# Shaping a minibinder to a thioredoxin from Albimonas

A tryptophan, just ahead of a closely spaced pair of cysteines, marks the binding site on this target, a thiol-disulfide isomerase or thioredoxin from Albimonas. The binder is an 87-residue miniprotein. All structures and outcomes here are model predictions, untested by experiment.

Target sequence: MGMRTSLLALVIGAFATLGNPAAAGELDAETRARIEEMRGEALAKLVLLDEPRELPAAEFEAPDGAAATLADFGGHVTLVNLWATWCPPCREEMPSLDALRRRMEGTGIEVITVAVQPGARDKAEAYMAEMGLHALEPYGDARNALPRAVGILGLPTTIILSPEGREIARMQGDADWASPEAEAVLRALAEAFDAEG

Starting binder: HKRGEAVLYVNVKKNEEIMEEALRKVREEFDNEDLVEFIEEMIRKSRTKEEVIESARKILEKFPEYGVFVAPYKDGVYVLVSKLEEQ

The predicted pose of the binder on its target:
């Protein structure tokens, strides 16, 4: 009597607590705690949002000068770095972002850097060429659409988007994006949100 | 004279040479007298990076035709102030 009933209850309970909890776009507490620990020192300032946040629409420039939006990266966990060529802490981290993008190629995780300044796309392109940053692409936002949508004033700022295009994490300030922690956190977020990518 | 754009370094240690450079840039690049006065006050009076950032945020509120970004760095804050493109 009790053994069969107990086994069935355990199976049902285990299934229910597996929680594909990214279903409302939220991380369950165990997954959140694990990812927060994965940040280590390298990403100590990265904040996982309590729940994914919709961002207002924002139009910026693709590398070829065409209009771009964050929706263009749908289906992927996407790291979006906001920077400027005049910004020394931004410049210090750019090589690590270039290395991260190269490492993420083929994984379905997107890494983009968007310069936010007058003449942004052209200035980013020139800077990347001068500094030998070959994996990054020169996205630009000369009209400050992304900073307004994200609600930030400080650079550098990095946000991470779910495959649905919602903000799931953010970091104010620079980091070593070439660290093992950066890759581990991005992969864990992609697994948790069932990246289609 | 189409400036309306400057990157300023606001040093919170009140280094005279750095302060004079920032003051000169703001006077050279902007013709909005109220904006210039506000930025000069920020340069002269801010004592912490947090005060510079707060003043920069007030520029956005008071002068909506300008964009502002901050990048804290060492003993100061880099501040971009730029006139936004007309639509």
């Amino acid at each position: 009597m009790g053994m069969r009933t107990s086994l069935l209850a355990l199976v049902i309970g285990a299934f229910a607590t597996l929680g594909n909890p990214a279903a409302a776009g939220e991380l369950d507490a165990e997954t959140r705690a694990r990812i927060e620990e994965m940040r280590g020192e390298a990403l100590a300032k990265l904040v996982l949002l309590d729940e994914p946040r919709e961002l207002p629409a924002a139009e910026f420039e693709a590398p070829d000068g065409a209009a771009a939006t964050l929706a263009d990266f749908g289906g992927h966990v996407t790291l979006v770095n906001l920077w400027a060529t005049w910004c020394p802490p931004c410049r210090e981290e750019m090589p690590s972002l270039d290395a991260l993008r190269r490492r993420m190629e083929g994984t379905g995780i997107e890494v983009i850097t968007v310069a936010v300044q007058p003449g942004a796309r052209d200035k980013a392109e020139a800077y990347m060429a001068e500094m030998g940053l070959h994996a990054l692409e020169p996205y630009g936002d000369a009209r400050n659409a992304l900073p307004r949508a994200v609600g930030i004033l400080g650079l550098p700022t990095t946000i991470i988007l779910s495959p649905e295009g919602r903000e799931i994490a953010r970091m104010q300030g620079d980091a070593d994006w070439a660290s093992p922690e950066a890759e581990a956190v991005l992969r864990a977020l992609a697994e948790a949100f069932d990246a289609e990518g | 004279h189409k400036r309306g754009e400057a990157v300023l370094y606001v040093n919170v240690k009140k280094n005279e040479e750095i302060m004079e450079e920032a003051l000169r840039k703001v006077r050279e690049e902007f013709d909005n007298e109220d904006l210039v006065e506000f930025i000069e006050e920020m340069i002269r009076k801010s004592r912490t990076k947090e005060e510079v950032i707060e003043s920069a945020r007030k520029i956005l509120e008071k002068f909506p035709e300008y964009g502002v970004f901050v990048a804290p760095y060492k003993d100061g804050v880099y501040v971009l102030v730029s006139k936004l493109e007309e639509q």

At the start, the binder's Val7, Phe69, Ala71, Tyr78 and Leu80 gather around that tryptophan, the target's Trp86. Val70, on the binder's second strand, makes backbone-to-backbone hydrogen bonds with the target's Leu153 and Leu155. Each step makes one swap in the reference, the best design so far, and is compared with it.

## 1. What does arginine in place of the binder's Leu60 do?

Prediction: It ranks better and becomes the reference. Leucine, on the third helix, only grazes the target's Leu153. Arginine rests against that residue and hydrogen-bonds to the backbone of the target's Ile152. Its long stem and polar tip probably suit a loop offering both a nonpolar side chain and an accessible backbone.

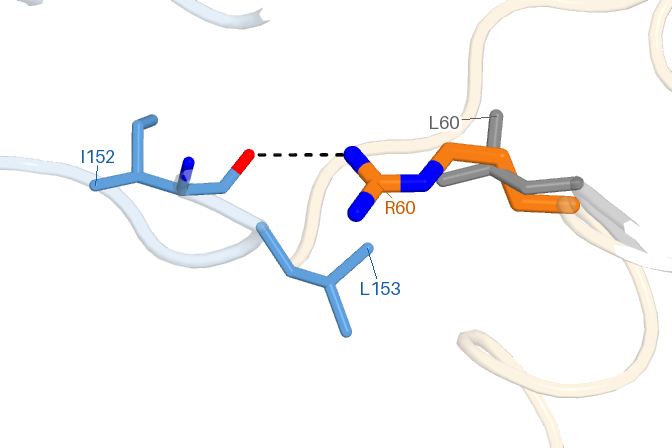
Arginine in place of Leu60, with the old side chain gray, the new one orange, and the target's Ile152 and Leu153 blue. The close-ups each come from a single predicted structure, whose polar contacts are dashed; some don't hold up in repeat predictions, and the text doesn't count them.

## 2. How does alanine in place of the binder's Gly67 fare?

Prediction: The ranking is about level, so glycine stays. Glycine, on the second strand, brushes the target's Asn144. Alanine makes no lasting contact, and the binder's Phe69 also loses Asn144, apparently at little cost.

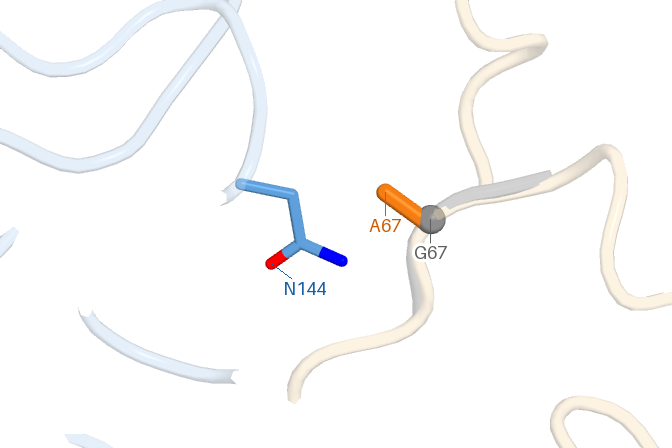
Alanine in place of Gly67, with the target's Asn144.

## 3. What about asparagine in place of the binder's Arg3?

Prediction: Little changes, and the reference stands. Neither side chain at this loop position keeps in touch with the target, which likely explains why removing the charge hardly matters.

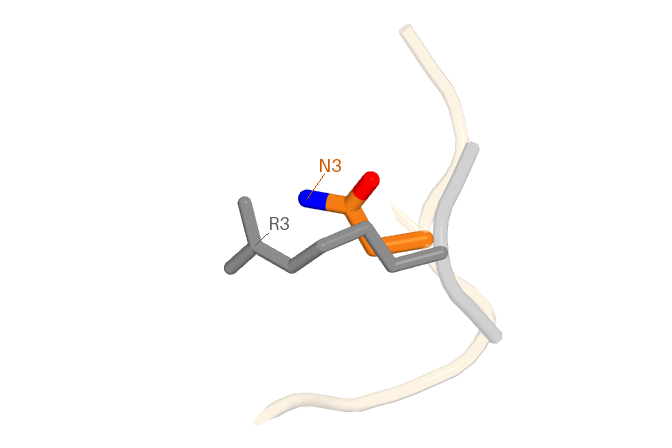
Asparagine in place of Arg3, with no target residue near enough to draw.

## 4. What comes of phenylalanine in place of the binder's Arg60?

Prediction: The swap underperforms in silico, and arginine is kept. Both the hydrogen bond to the target's Ile152 and the packing on its Leu153 disappear. The rigid ring has no polar tip and finds no stable contact, suggesting that nonpolar bulk cannot replace arginine's reach and bonding.

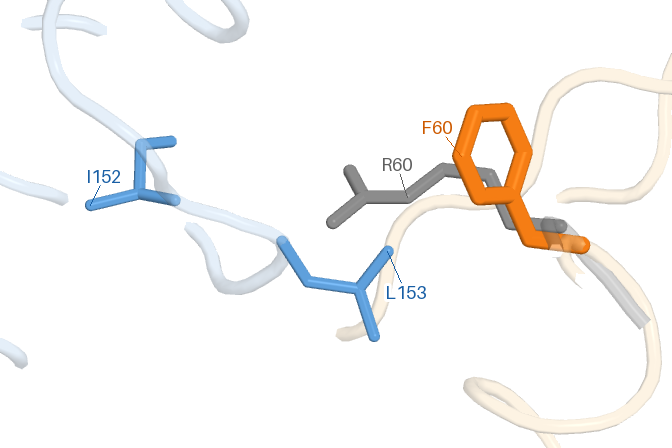
Phenylalanine in place of Arg60, with the target's Ile152 and Leu153.

## 5. How does lysine in place of the binder's Tyr73 compare?

Prediction: Predicted affinity falls sharply, so tyrosine stays. On the second strand, tyrosine lies against the target's Pro88, Pro89 and Glu92 and hydrogen-bonds to the glutamate. Lysine forms a salt bridge with Glu92 but leaves both prolines, while the binder's Gln87 picks up the target's Arg143. Aromatic rings pack well on prolines, and an exposed charge pair seems a poor substitute.

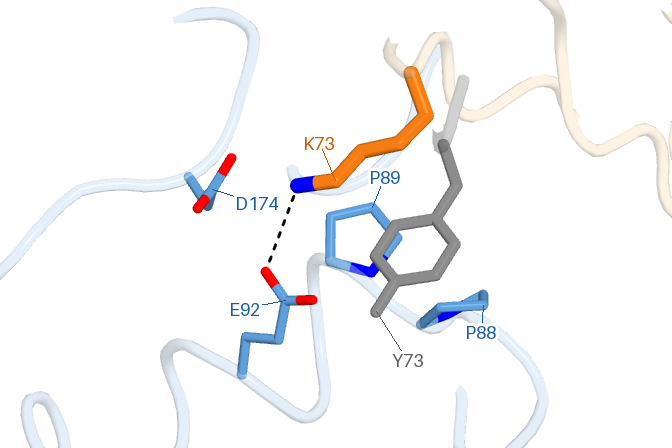
Lysine in place of Tyr73, with the target's Pro88, Pro89, Glu92 and Asp174.

## 6. What does phenylalanine in place of the binder's Pro72 do?

Prediction: It ranks worse and is dropped. Proline, on the second strand, lightly touches the target's Pro89 and Leu155; phenylalanine grazes only Pro89. The binder's neighbouring Tyr73 also stops packing on the target's Glu92. The large ring may unsettle the strand, though these small contact changes do not establish a cause.

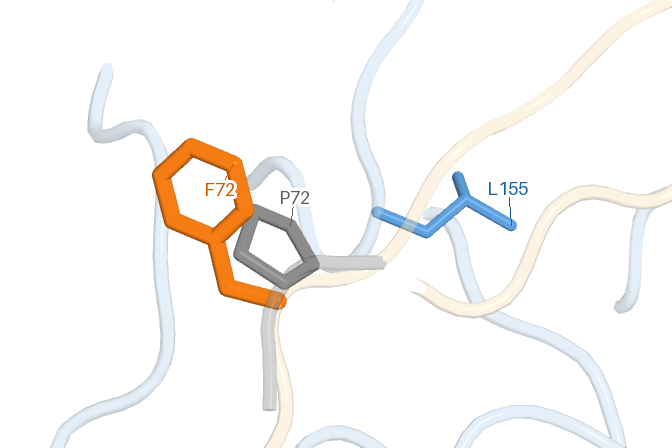
Phenylalanine in place of Pro72, with the target's Leu155.

## 7. What happens with tryptophan in place of the binder's Phe69?

Prediction: The design ranks far worse, and phenylalanine remains. From the second strand, phenylalanine nestles among the target's Trp86, Val116, Asn144, Pro147 and Leu155. Tryptophan adds a hydrogen bond to Asn144 but loses Pro147, and the binder's Arg57 comes off the target's Leu153. The double ring is probably too large to seat well in this mostly nonpolar pocket.

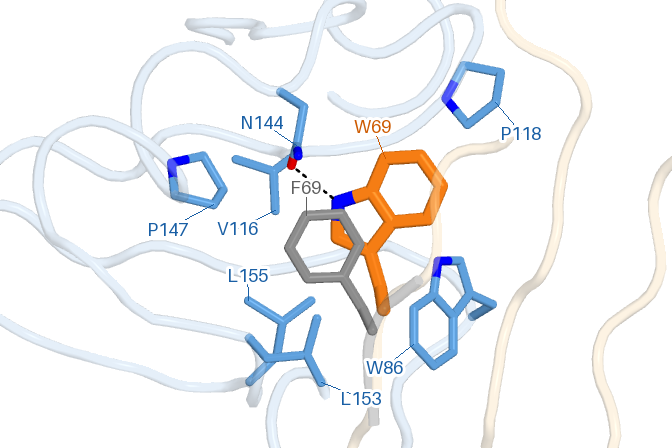
Tryptophan in place of Phe69, with target residues including Trp86, Val116, Asn144, Pro147 and Leu155.

## 8. How does glutamine in place of the binder's Leu84 fare?

Prediction: The two rank about equally, so leucine stays. At this loop position leucine skims the target's Asn144, and glutamine skims its Arg143, Asn144 and Arg148. A polar group suits those neighbours in principle, but such glancing contacts seem to add little.

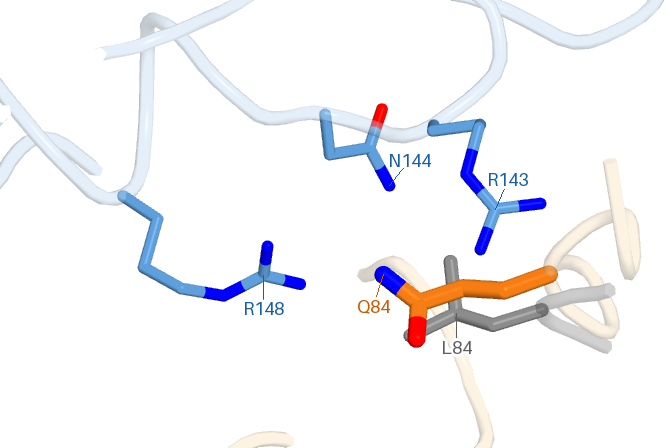
Glutamine in place of Leu84, with the target's Arg143, Asn144 and Arg148.

## 9. What about valine in place of the binder's Pro72?

Prediction: Predicted affinity holds roughly steady, and proline is retained. Like phenylalanine, valine grazes the target's Pro89 and loses the faint touch on its Leu155. That loss therefore seems unimportant, and valine's compact size may be why it is tolerated.

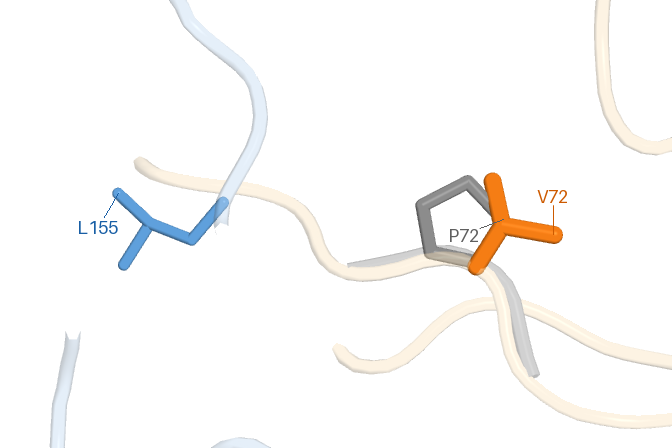
Valine in place of Pro72, with the target's Leu155.

## 10. What does serine in place of the binder's Ala71 do?

Prediction: It performs much like the reference, which keeps alanine. On the second strand, alanine sits against the target's Trp86, Cys87 and Pro89. Serine retains the first two and trades Pro89 for a hydrogen bond to the backbone of the target's Leu155. That bond may merely repay the cost of taking a hydroxyl out of water.

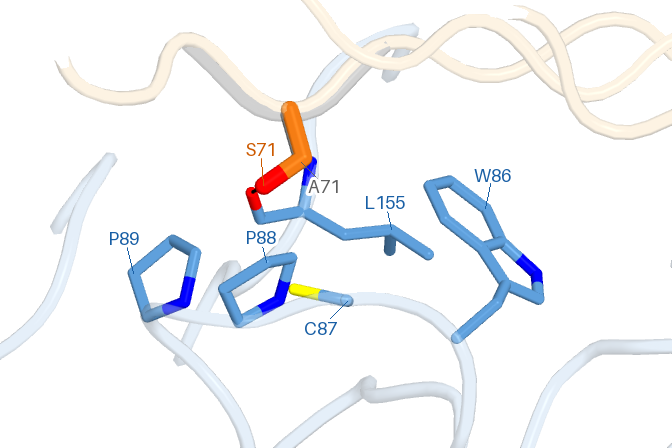
Serine in place of Ala71, with the target's Trp86, Cys87, Pro88, Pro89 and Leu155.

## 11. How does leucine in place of the binder's Phe69 compare?

Prediction: It outperforms the reference in silico and is carried forward along with Arg60. Leucine keeps the target's Trp86, Val116, Pro147 and Leu155, and exchanges polar Asn144 for nonpolar Leu153. Elsewhere, the backbone of the binder's Pro64 gains a hydrogen bond to the target's Arg148, while the binder's Leu80 and Leu84 meet the target's Pro118 and Arg143, respectively. The binder's Ala71 loses the target's Pro89, and Tyr73 no longer packs on the target's Glu92. A smaller side chain plausibly lets the whole binder settle into a better fit.

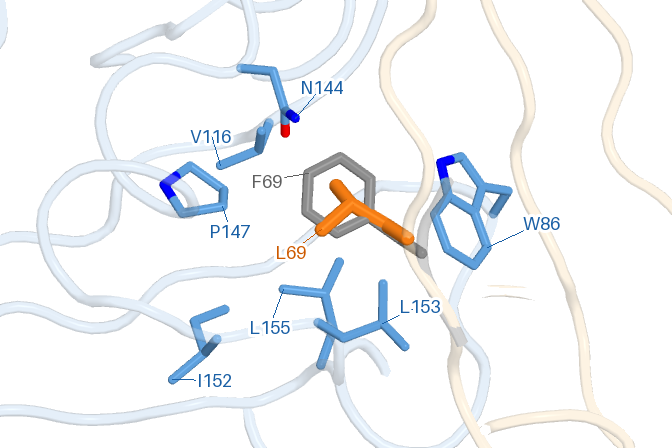
Leucine in place of Phe69, with target residues including Trp86, Val116, Pro147, Leu153 and Leu155.

## 12. What comes of valine in place of the binder's Leu69?

Prediction: The ranking barely moves, so leucine stays. Valine holds the target's Trp86, Pro147 and Leu155 but no longer reaches Val116 or Leu153, and the binder's Arg57 loses Leu153 too. The contacts alone do not explain why this costs so little; the pocket seems to forgive underfilling more than crowding.

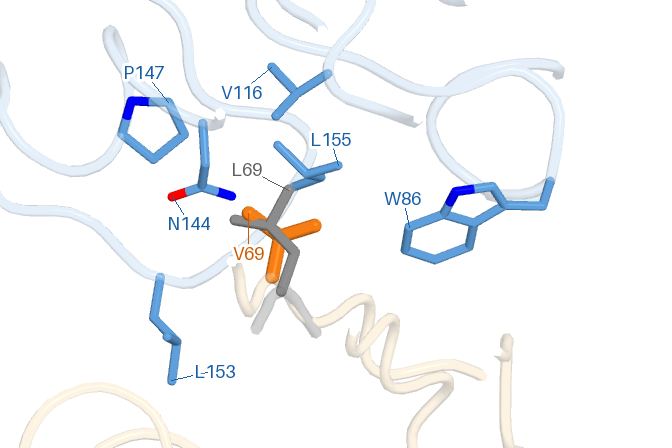
Valine in place of Leu69, with target residues including Trp86, Val116, Pro147, Leu153 and Leu155.

## 13. What does isoleucine in place of the binder's Glu5 do?

Prediction: There is no clear change, and glutamate is kept. Both residues lean on the target's Pro118 from the first strand. Glutamate's carbon stem may already supply all the packing this spot rewards.

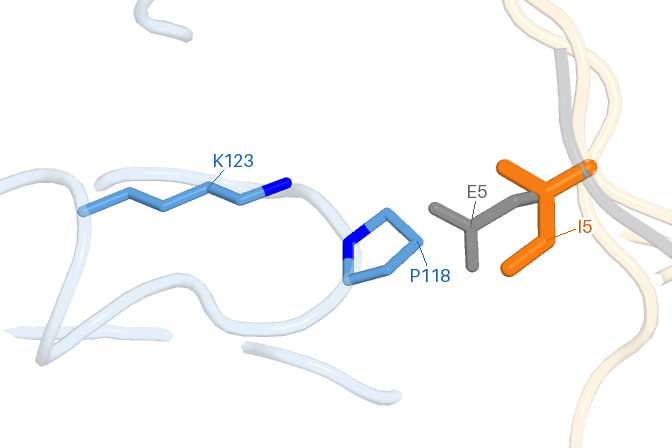
Isoleucine in place of Glu5, with the target's Pro118 and Lys123.

## 14. How does arginine in place of the binder's Glu5 fare?

Prediction: It ranks about the same, leaving the reference unchanged. Arginine, like glutamate, rests on the target's Pro118. With negative, nonpolar and positive side chains all comparable, charge appears to matter little here.

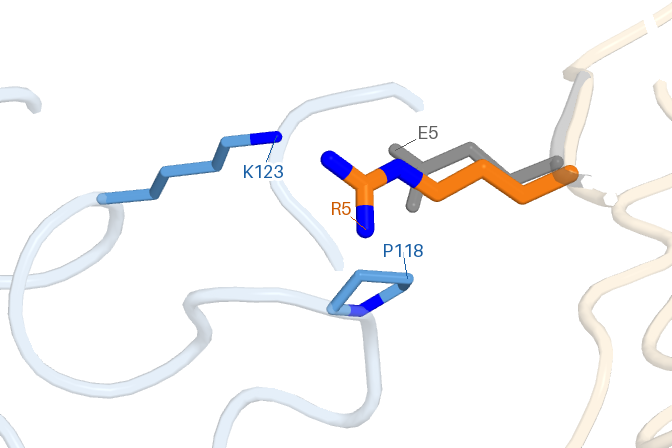
Arginine in place of Glu5, with the target's Pro118 and Lys123.

## 15. What about tryptophan in place of the binder's Tyr78?

Prediction: Predicted affinity is essentially unchanged, so tyrosine remains. From the third strand, either ring covers the target's Trp86 and Pro88. There seems to be room for the larger one, but it finds no new partner.

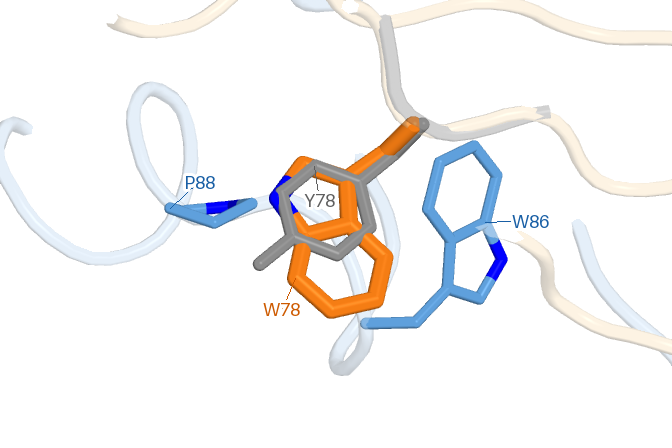
Tryptophan in place of Tyr78, with the target's Trp86 and Pro88.

## 16. What happens with aspartate in place of the binder's Ala71?

Prediction: This swap underperforms in silico, and alanine stays. Aspartate keeps alanine's contacts with the target's Trp86 and Cys87 and adds Pro89, but forms no hydrogen bond or salt bridge. Since neutral serine is tolerated, the likely cost is an unpaired charge against a largely nonpolar surface.

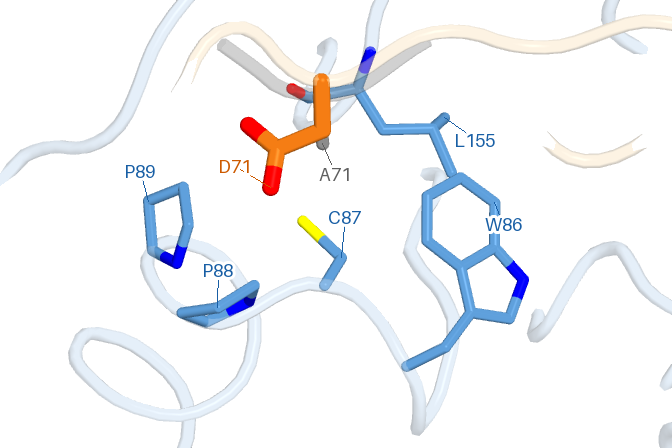
Aspartate in place of Ala71, with the target's Trp86, Cys87, Pro88, Pro89 and Leu155.

## What does this target want from a binder?

The best design comes from step 11, with arginine in place of Leu60 and leucine in place of Phe69. It ranks far better than the start, and its interface is predicted with confidence.

Final binder: HKRGEAVLYVNVKKNEEIMEEALRKVREEFDNEDLVEFIEEMIRKSRTKEEVIESARKIREKFPEYGVLVAPYKDGVYVLVSKLEEQ

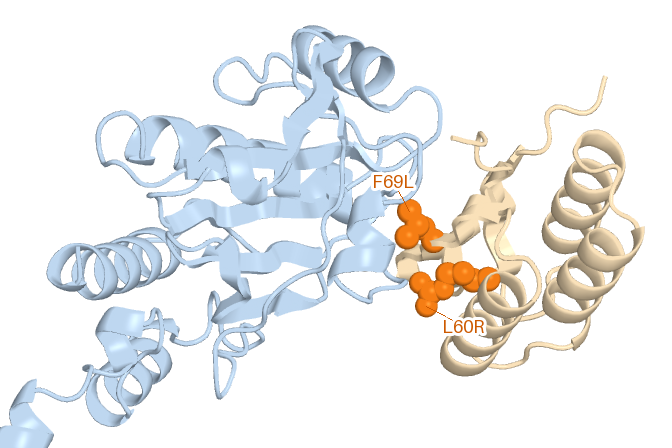
The final complex, with the target pale blue, the binder pale orange, and side chains that differ from the start as orange spheres.

The predictions favor a binder whose second strand pairs, through Val70, with the backbone of the target's Leu153 and Leu155, while nonpolar and aromatic side chains surround the target's Trp86. Binder position 69 does best with an aliphatic residue, leucine or valine, in the pocket between the target's Trp86, Pro147 and Leu155. Position 60 favors arginine, which reaches the backbone of the target's Ile152. Position 73 favors tyrosine, covering the target's Pro88 and Pro89 while bonding to its Glu92.

Binder position 71 suits a small, uncharged residue, position 72 a compact one, and position 78 accepts tyrosine or tryptophan. Positions 3, 5, 67 and 84 are indifferent to the swaps tried. The predictions weigh against tryptophan at 69, phenylalanine at 60 or 72, aspartate at 71, and giving up the ring at 73 for a salt bridge.